The starting design is a 71-residue minibinder modelled against WD repeat protein 26-related from Malpighiales, whose sequence here may be a single domain.

Target sequence: MHRGVYTPQGWTHTRVHCPGLIAFRSSGKSKYPVTTVQYRSFSLLAGGPVLLTCTQDGSLSFFSVALEIKGYLTLRCSLKLAPRVHSIRASFCPLLSLEKGEYIVAGSEDSNIYFYDLTRPKHTCVNKLQGHRFPVGDVAWNHGENLLATSDLYGIVIVWKRAKTSQDIYKR

Starting design: QWEWALVIHIFRDGGRRRIVVEWRDDDGDLQRLEFEGDDDDDDDDDSDILRFLAKLIARQSRRRRRRRRRR

Predicted complex (target, then binder):
Amino acid sequence: MHRGVYTPQGWTHTRVHCPGLIAFRSSGKSKYPVTTVQYRSFSLLAGGPVLLTCTQDGSLSFFSVALEIKGYLTLRCSLKLAPRVHSIRASFCPLLSLEKGEYIVAGSEDSNIYFYDLTRPKHTCVNKLQGHRFPVGDVAWNHGENLLATSDLYGIVIVWKRAKTSQDIYKR
Amino acid sequence: QWEWALVIHIFRDGGRRRIVVEWRDDDGDLQRLEFEGDDDDDDDDDSDILRFLAKLIARQSRRRRRRRRRR
């Protein structure tokens, strides 16, 4: 009976308010420089809750959280992003932000923002955004999950939105 | 496809902190504001800028229901 201890208040939440910050540190002893920890309560690819981690060497791991197995985390896939010298963060893309697949978005040392489709491991990058001229260290989604913010080391922040629908374009 | 909605440039010029904000308004016209901070206490002056940015970001997040024909 291992598991996460069942207390009288029920089980303890493994995610903290779903902002994509660190519940994973509950192991408490990692020496690796982790640049991203994000929990999502449901992934279509994993069929359940998942955890995304990225370390400073560019290693990105996608875990399913399984309640019926000895461990609570099962590695589903991993990606090796380009080497980095700065702290560069990644994030799940909200399911409504793109129409197919399951994606992450990450900054980079080369000033681009990259999107990776987790459902197609052969395609390490399926899209990129260009506009920054310096390393992009951070990415963040608004609460409405329809705006993406990106920031670089030159002090530029860009907020991105989806292009207007054909209906909106028709009415302009 | 993704397009920029808002660009914020934060930098120092002559020891003073400056913030330039560019965006398109509801009519599609490019707008720009510049803010200049005091000396090294820029954090104390940021509340008005942050309120402005939060309102601007909220406007970009809302689904537009009325579209005026301009041009």
């Amino acid at each position: 009976m291992h598991r996460g201890v069942y207390t009288p208040q029920g089980w303890t939440h493994t995610r903290v308010h779903c902002p994509g910050l660190i519940a994973f540190r509950s192991s408490g002893k990692s020496k690796y420089p982790v640049t991203t920890v994000q929990y999502r309560s449901f992934s279509l690819l994993a069929g359940g809750p998942v955890l995304l981690t990225c370390t400073q060497d560019g290693s990105l791991s996608f875990f399913s959280v399984a309640l019926e197995i000895k461990g609570y985390l099962t590695l589903r896939c991993s990606l090796k992003l380009a080497p980095r010298v700065h702290s560069i963060r990644a994030s799940f893309c909200p399911l409504l932000s793109l129409e197919k697949g399951e994606y992450i978005v990450a900054g980079s040392e080369d000033s681009n923002i990259y999107f990776y489709d987790l459902t197609r491991p052969k395609h390490t990058c399926v899209n990129k955004l260009q506009g920054h001229r310096f390393p992009v260290g951070d990415v963040a989604w608004n609460h409405g999950e329809n705006l993406l913010a990106t920031s670089d080391l030159y002090g530029i922040v860009i907020v991105w939105k989806r292009a207007k629908t054909s209906q909106d374009i028709y009415k302009r | 496809q993704w397009e920029w909605a808002l660009v914020i440039h934060i930098f120092r010029d002559g020891g003073r902190r400056r913030i330039v904000v560019e965006w398109r308004d509801d009519d599609g016209d490019l707008q720009r504001l510049e803010f200049e901070g005091d000396d090294d206490d820029d954090d104390d002056d940021d509340s008005d800028i942050l309120r402005f940015l939060a309102k601007l970001i909220a406007r970009q997040s809302r689904r537009r229901r009325r579209r005026r024909r301009r041009r």

The binder lays its first strand alongside a target strand, pairing backbone to backbone with target G155, V157, V159 and K161 and continuing to A163. Binder W2 nestles among target L129, W141, W160, K161 and R162, while binder W4 leans on W160. From the binder's helix, Q60 and S61 reach target L147, with hydrogen bonds to K161 and N146, respectively.

All structures and outcomes here come from comparing computed models, not from measurement. Each mutant is made from the best design so far, called the incumbent, and judged against it.

## Aspartate at position 3

What happens with E to D at position 3? In the binder's first strand, E3 makes a backbone hydrogen bond with target K161 and rests against K161 and A163.

Predicted binding is unchanged, so the starting design remains the incumbent. D3 keeps the backbone bond but loses the packing, which suggests that the packing contributes little here.

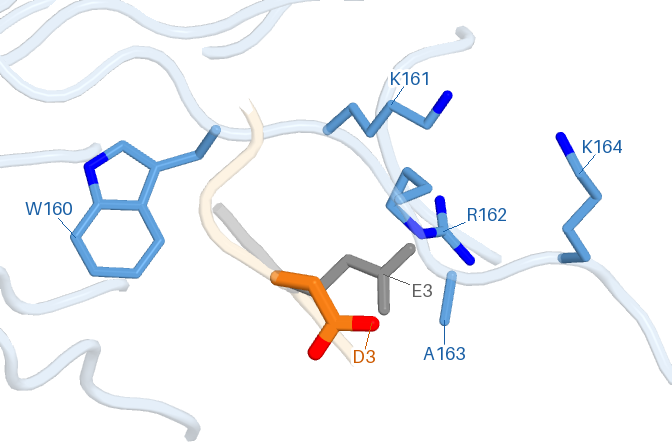
E to D at binder position 3 near target K161 and A163, with the old side chain gray, the new one orange and target residues blue. Each close-up shows one of several predicted models, with close polar atoms joined by dashes; the text counts only contacts that most of the models share.

## Tyrosine at position 3

How does E to Y at position 3 fare? It replaces the same glutamate, beside target K161 and A163, with an uncharged aromatic ring.

The mutant is predicted to bind far worse and is dropped. Y3 retains the local contacts, but the pose shifts: binder W2 gains target L148, while binder Q60 loses L147 and its hydrogen bond to K161. Since aspartate is tolerated, the likely trouble is the ring's bulk, the loss of a negative charge beside a lysine, or both.

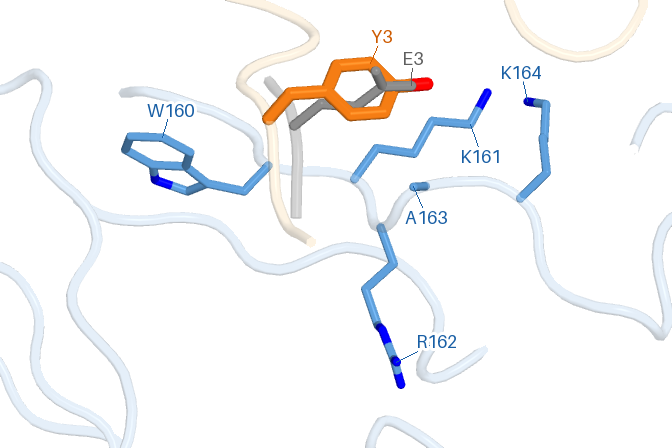
E to Y at binder position 3, with target W160 through K164.

## Positions 6 and 69

What comes of L to D at position 6 with R to K at position 69? Binder L6 pairs with the backbone of target V159 and also touches its side chain. R69, in the tail, has no lasting contact with the target.

Predicted binding is greatly reduced, and the incumbent stays. The mutant cannot be placed on the target with confidence, so there are no new contacts to read. Neither substitution is isolated, but aspartate is the likelier cause, as it puts a charge against a hydrophobic valine and is a poor strand former.

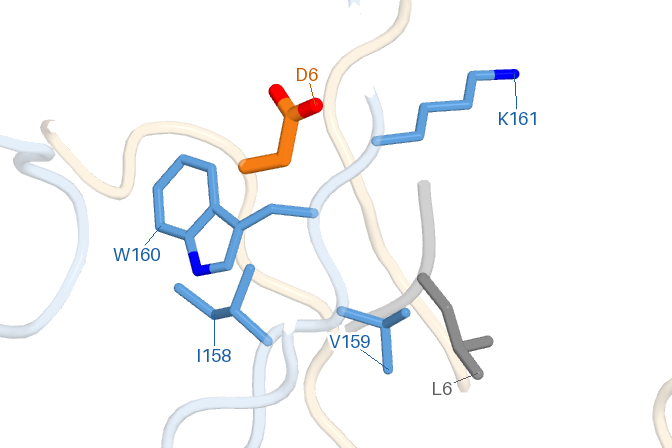
L to D at binder position 6, with the mutant laid onto the earlier pose beside target I158 through K161.

## Glutamine at position 64

What does R to Q at position 64 do? R64 sits in the binder's helix without consistently touching the target.

This substitution is predicted to strengthen binding, and the mutant becomes the incumbent. Q64 lies against target K161 and hydrogen bonds to the backbone of R162. Binder E3 gains a salt bridge with K161, and binder R67 a hydrogen bond to the R162 backbone. Less favorably, binder Q60 loses its bond to K161, and binder R63 comes near that like-charged lysine. A neutral amide probably settles beside this positive patch more easily than arginine does.

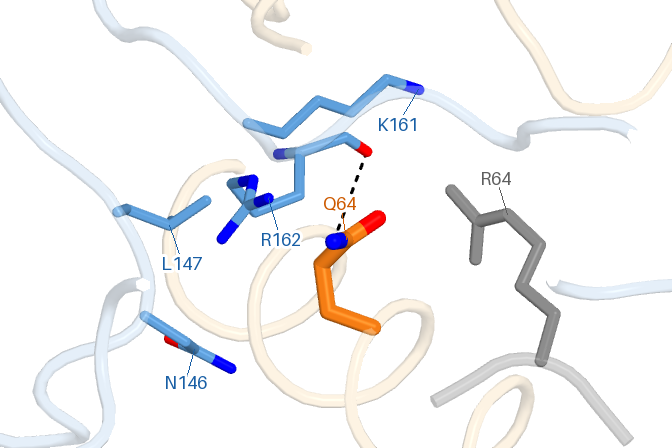
R to Q at binder position 64, with the old binder laid onto the new pose near target N146, L147, K161 and R162.

## Positions 10 and 22

What follows from I to F at position 10 with E to L at position 22? Binder I10 meets the target only through a backbone hydrogen bond with G155, and E22, in the second strand, does not engage it.

The pair is predicted to improve binding, and both substitutions join Q64 in the new incumbent. F10 keeps the backbone bond and adds packing against target V157, although binder R67 loses its bond to R162. L22 remains off the interface. The ring plausibly covers hydrophobic surface that isoleucine misses, but leucine could help the binder's own fold, so the credit cannot be divided.

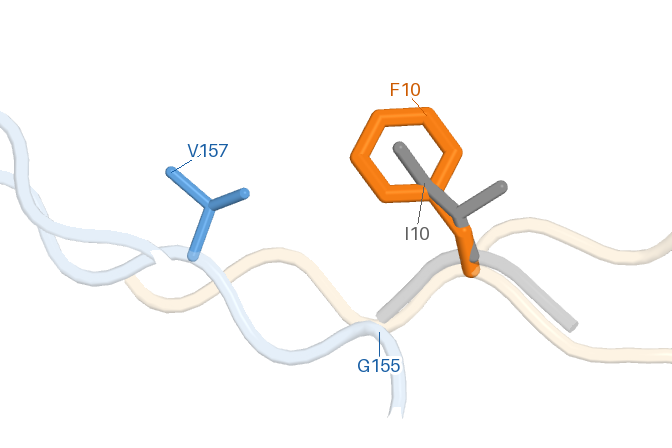
I to F at binder position 10, with target G155 and V157.

## Positions 6 and 61

How does the incumbent respond to L to M at position 6 with S to D at position 61? Binder L6 lies against target V159. S61, in the helix, now hydrogen bonds to target N142 and N146 and touches L147.

This mutant is predicted to bind worse and is set aside. M6 preserves the leucine's contacts, whereas D61 holds on to N146 but loses N142 and L147. That points toward position 61, where a larger, charged group may fit poorly, though this pair alone cannot prove it.

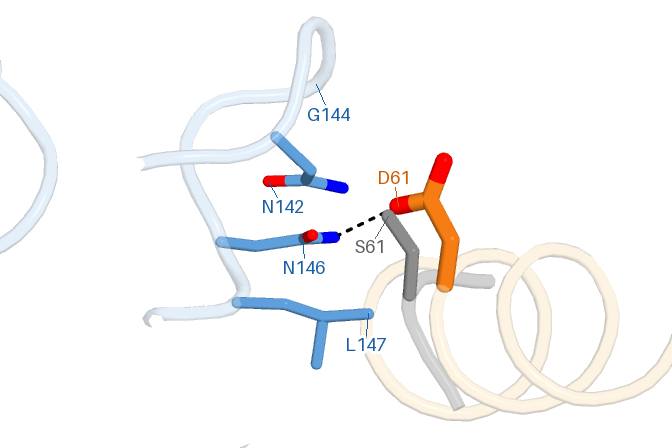
S to D at binder position 61, with target N142, G144, N146 and L147.

## Positions 31 and 71

What is the effect of Q to R at position 31 with R to Q at position 71? Binder Q31, in the third strand, makes no regular target contact, and the terminal R71 only grazes target Q167.

Predicted binding stays about level, and neither substitution is kept. Neither new side chain engages the target, so both positions appear peripheral.

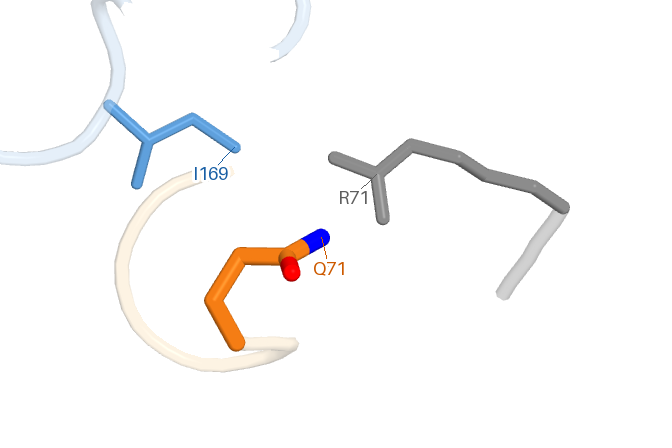
R to Q at binder position 71, with the old binder laid onto the new pose and target I169 drawn.

## Serine at position 1

What about Q to S at position 1? The binder's first residue makes a backbone hydrogen bond with target A163.

The mutant is predicted to bind about as well, leaving the incumbent in place. S1 keeps that bond and adds one involving the backbone with target R162. An extra bond at an exposed chain end may be worth little because water competes for it.

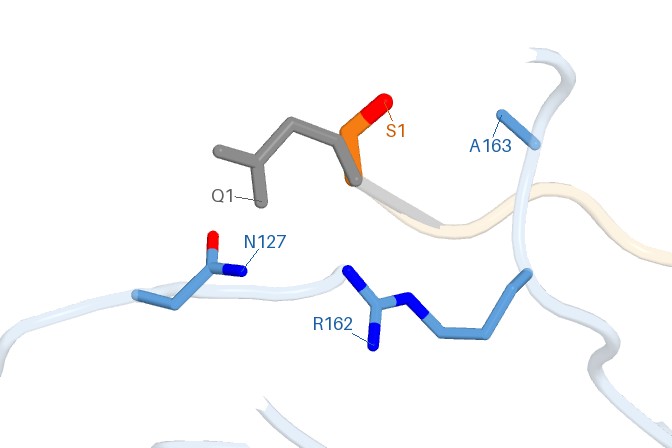
Q to S at binder position 1, with target N127, R162 and A163.

## Valine at position 8

What happens with I to V at position 8? Binder I8 pairs with target V157 through its backbone.

Predicted binding is essentially the same, and the substitution is not adopted. V8 preserves the pairing, while binder R67 moves near the like charge of target K161. Both isoleucine and valine are beta-branched and favor strands, which probably makes them interchangeable here.

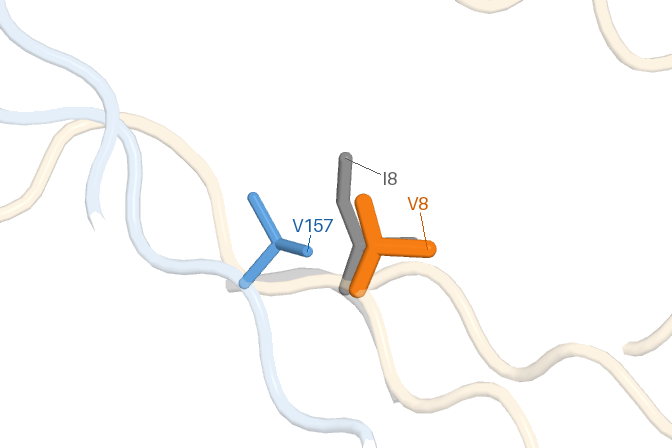
I to V at binder position 8, beside target V157.

## Methionine at position 6

What does L to M at position 6 do alone? The leucine contacts target V159 through both backbone and side chain.

It leaves predicted binding unchanged, and the incumbent stands. M6 reproduces both interactions, as might be expected of another hydrophobic residue of similar size. This implicates aspartate at position 61 in the earlier loss, when the two substitutions came together.

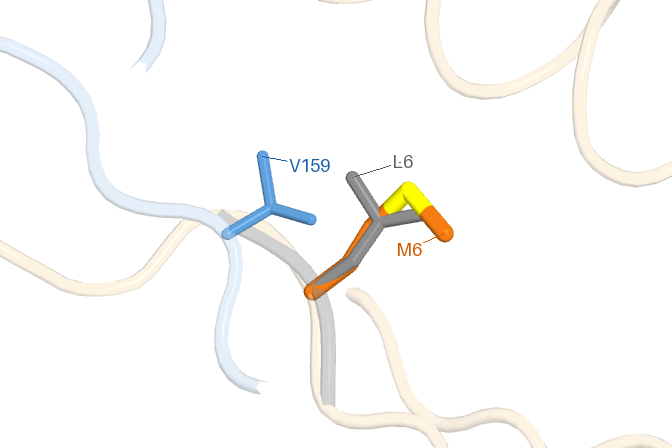
L to M at binder position 6, beside target V159.

## Positions 10 and 64

How does F to Y at position 10 fare with Q to S at position 64? Binder F10 bonds to target G155 and covers V157, while Q64 touches K161 and bonds to the R162 backbone.

Together they are predicted to weaken binding, so both are discarded. Y10 keeps the backbone bond but loses V157. S64 merely brushes target N146, K161, R162 and K164, and binder S61 loses its bond to N142. Serine seems too short to replace glutamine, and tyrosine's hydroxyl may disturb the ring's seating. Either or both could be responsible.

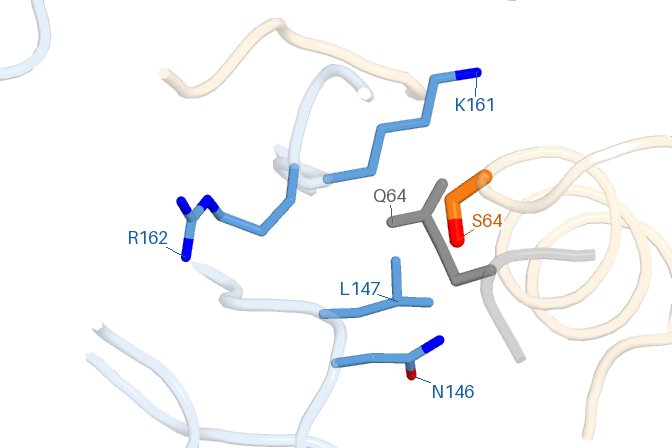
Q to S at binder position 64, with target N146, L147, K161 and R162.

## Positions 1 and 68

What comes of Q to G at position 1 with R to L at position 68? Binder Q1 bonds to the backbone of target A163. R68, in the tail, rests against target K171 despite their shared positive charge.

No real change in binding is predicted, and the incumbent carries on. G1 keeps the backbone bond, while L68 lets go of the target. Lost packing and relieved repulsion may cancel, or both may be minor.

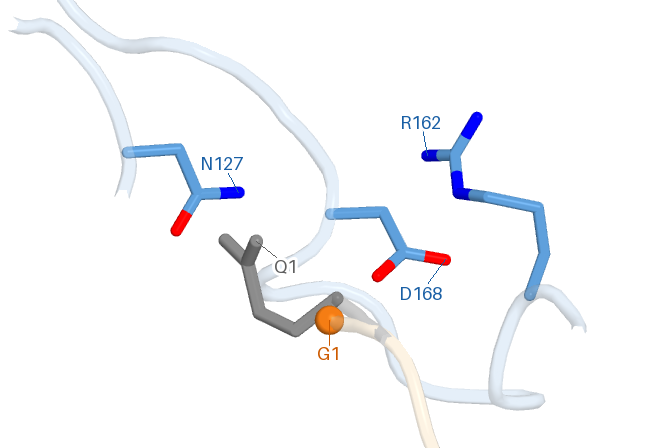
Q to G at binder position 1, with target N127, R162 and D168.

## Positions 8 and 71

What results from I to V at position 8 with R to Q at position 71? Binder I8 pairs with target V157, and R71 has only glancing contact with Q167.

The mutant matches the incumbent in predicted binding and does not replace it. V8 maintains the pairing, and Q71 is free of the target. Binder R67 bonds to the backbone of target R162, and binder R68 touches target L96 and bonds to its backbone. These additions bring no evident benefit, perhaps because the tail is mobile.

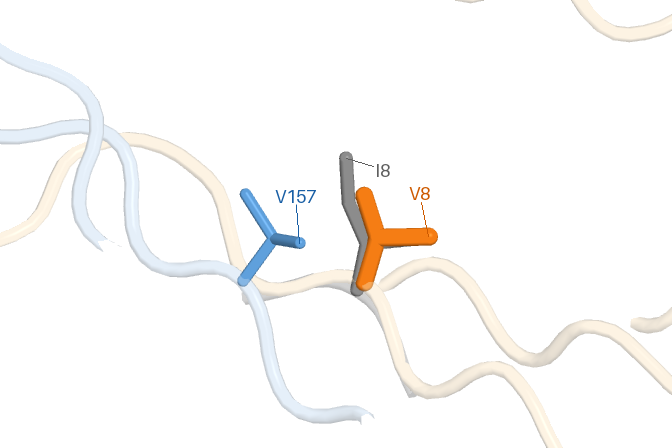
I to V at binder position 8 in the double mutant, with target V157.

## Glycine at position 1

What does Q to G at position 1 do by itself? It removes the side chain from the residue that bonds to target A163.

Again predicted binding is unchanged, and the incumbent is retained. G1 still makes the backbone bond, and binder R67 approaches the like charge of target K161. The glutamine side chain appears dispensable.

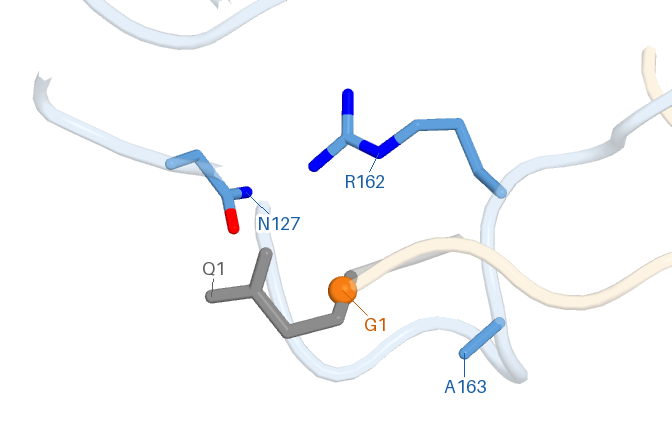
Q to G at binder position 1, with target N127, R162 and A163.

## Positions 1 and 61

What happens with Q to R at position 1 and S to N at position 61? Binder Q1 bonds to target A163, while S61 bonds to N142 and N146 and touches L147.

The mutant is predicted to bind much worse and is not kept. R1 retains the A163 bond and adds one with target R162. N61 still bonds to both asparagines but loses its backbone bond to N146 and its contact with L147. Binder Q64 leaves K161 for N146, and binder V7 picks up target I158.

Aspartate at position 61 also loses L147, so a side chain larger than serine may unseat the helix. Arginine at position 1 is never tried alone, however, and its charge near target R162 could contribute.

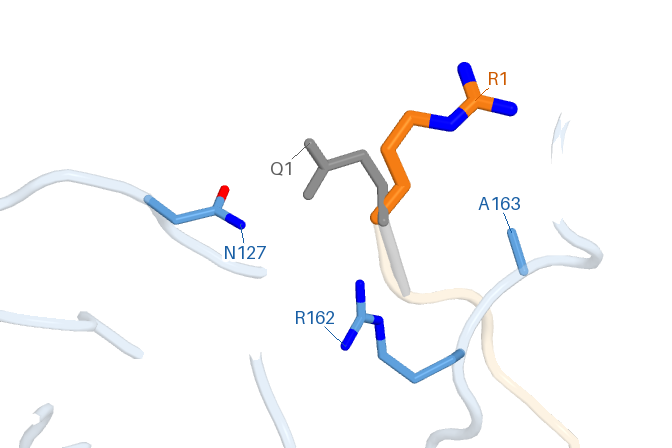
Q to R at binder position 1, with target N127, R162 and A163.

## The overall best design

The best design carries R to Q at position 64, I to F at position 10 and E to L at position 22. It is predicted to bind far better than the start, and its interface is modelled with confidence.

Final design: QWEWALVIHFFRDGGRRRIVVLWRDDDGDLQRLEFEGDDDDDDDDDSDILRFLAKLIARQSRRQRRRRRRR

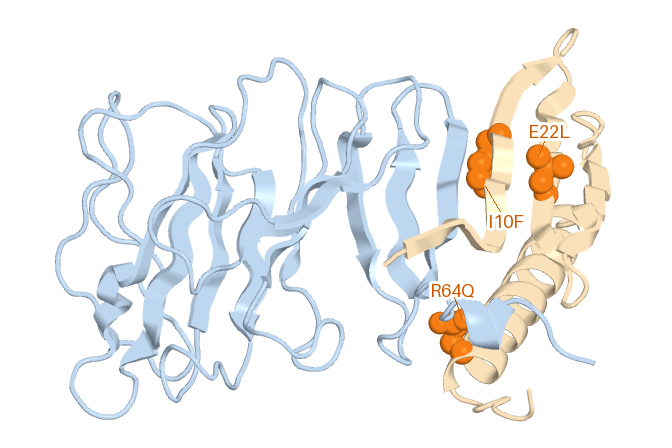
The final complex, with the target pale blue, the binder pale orange and side chains that differ from the start as orange spheres.

The predictions favor a binder strand paired along target G155 to A163, backed by a helix against N142, N146, L147 and K161. On the strand, they favor an acidic residue at position 3, leucine or methionine at 6, and isoleucine or valine at 8. Phenylalanine at 10 covers target V157, though its gain comes together with leucine at 22. Binder W2 and W4 supply aromatic packing around target W160, and H9 touches I156, but none of these is varied.

On the helix, the predictions favor a small serine at 61 and a neutral glutamine at 64, long enough to reach target K161 and R162. Positions 1, 31, 68 and 71 show some freedom.

The models argue against tyrosine at 3, aspartate at 61 and arginine at 64. With less certainty, since each appears only in a double mutant, they also disfavor aspartate at 6, asparagine at 61, tyrosine at 10, serine at 64 and arginine at 1.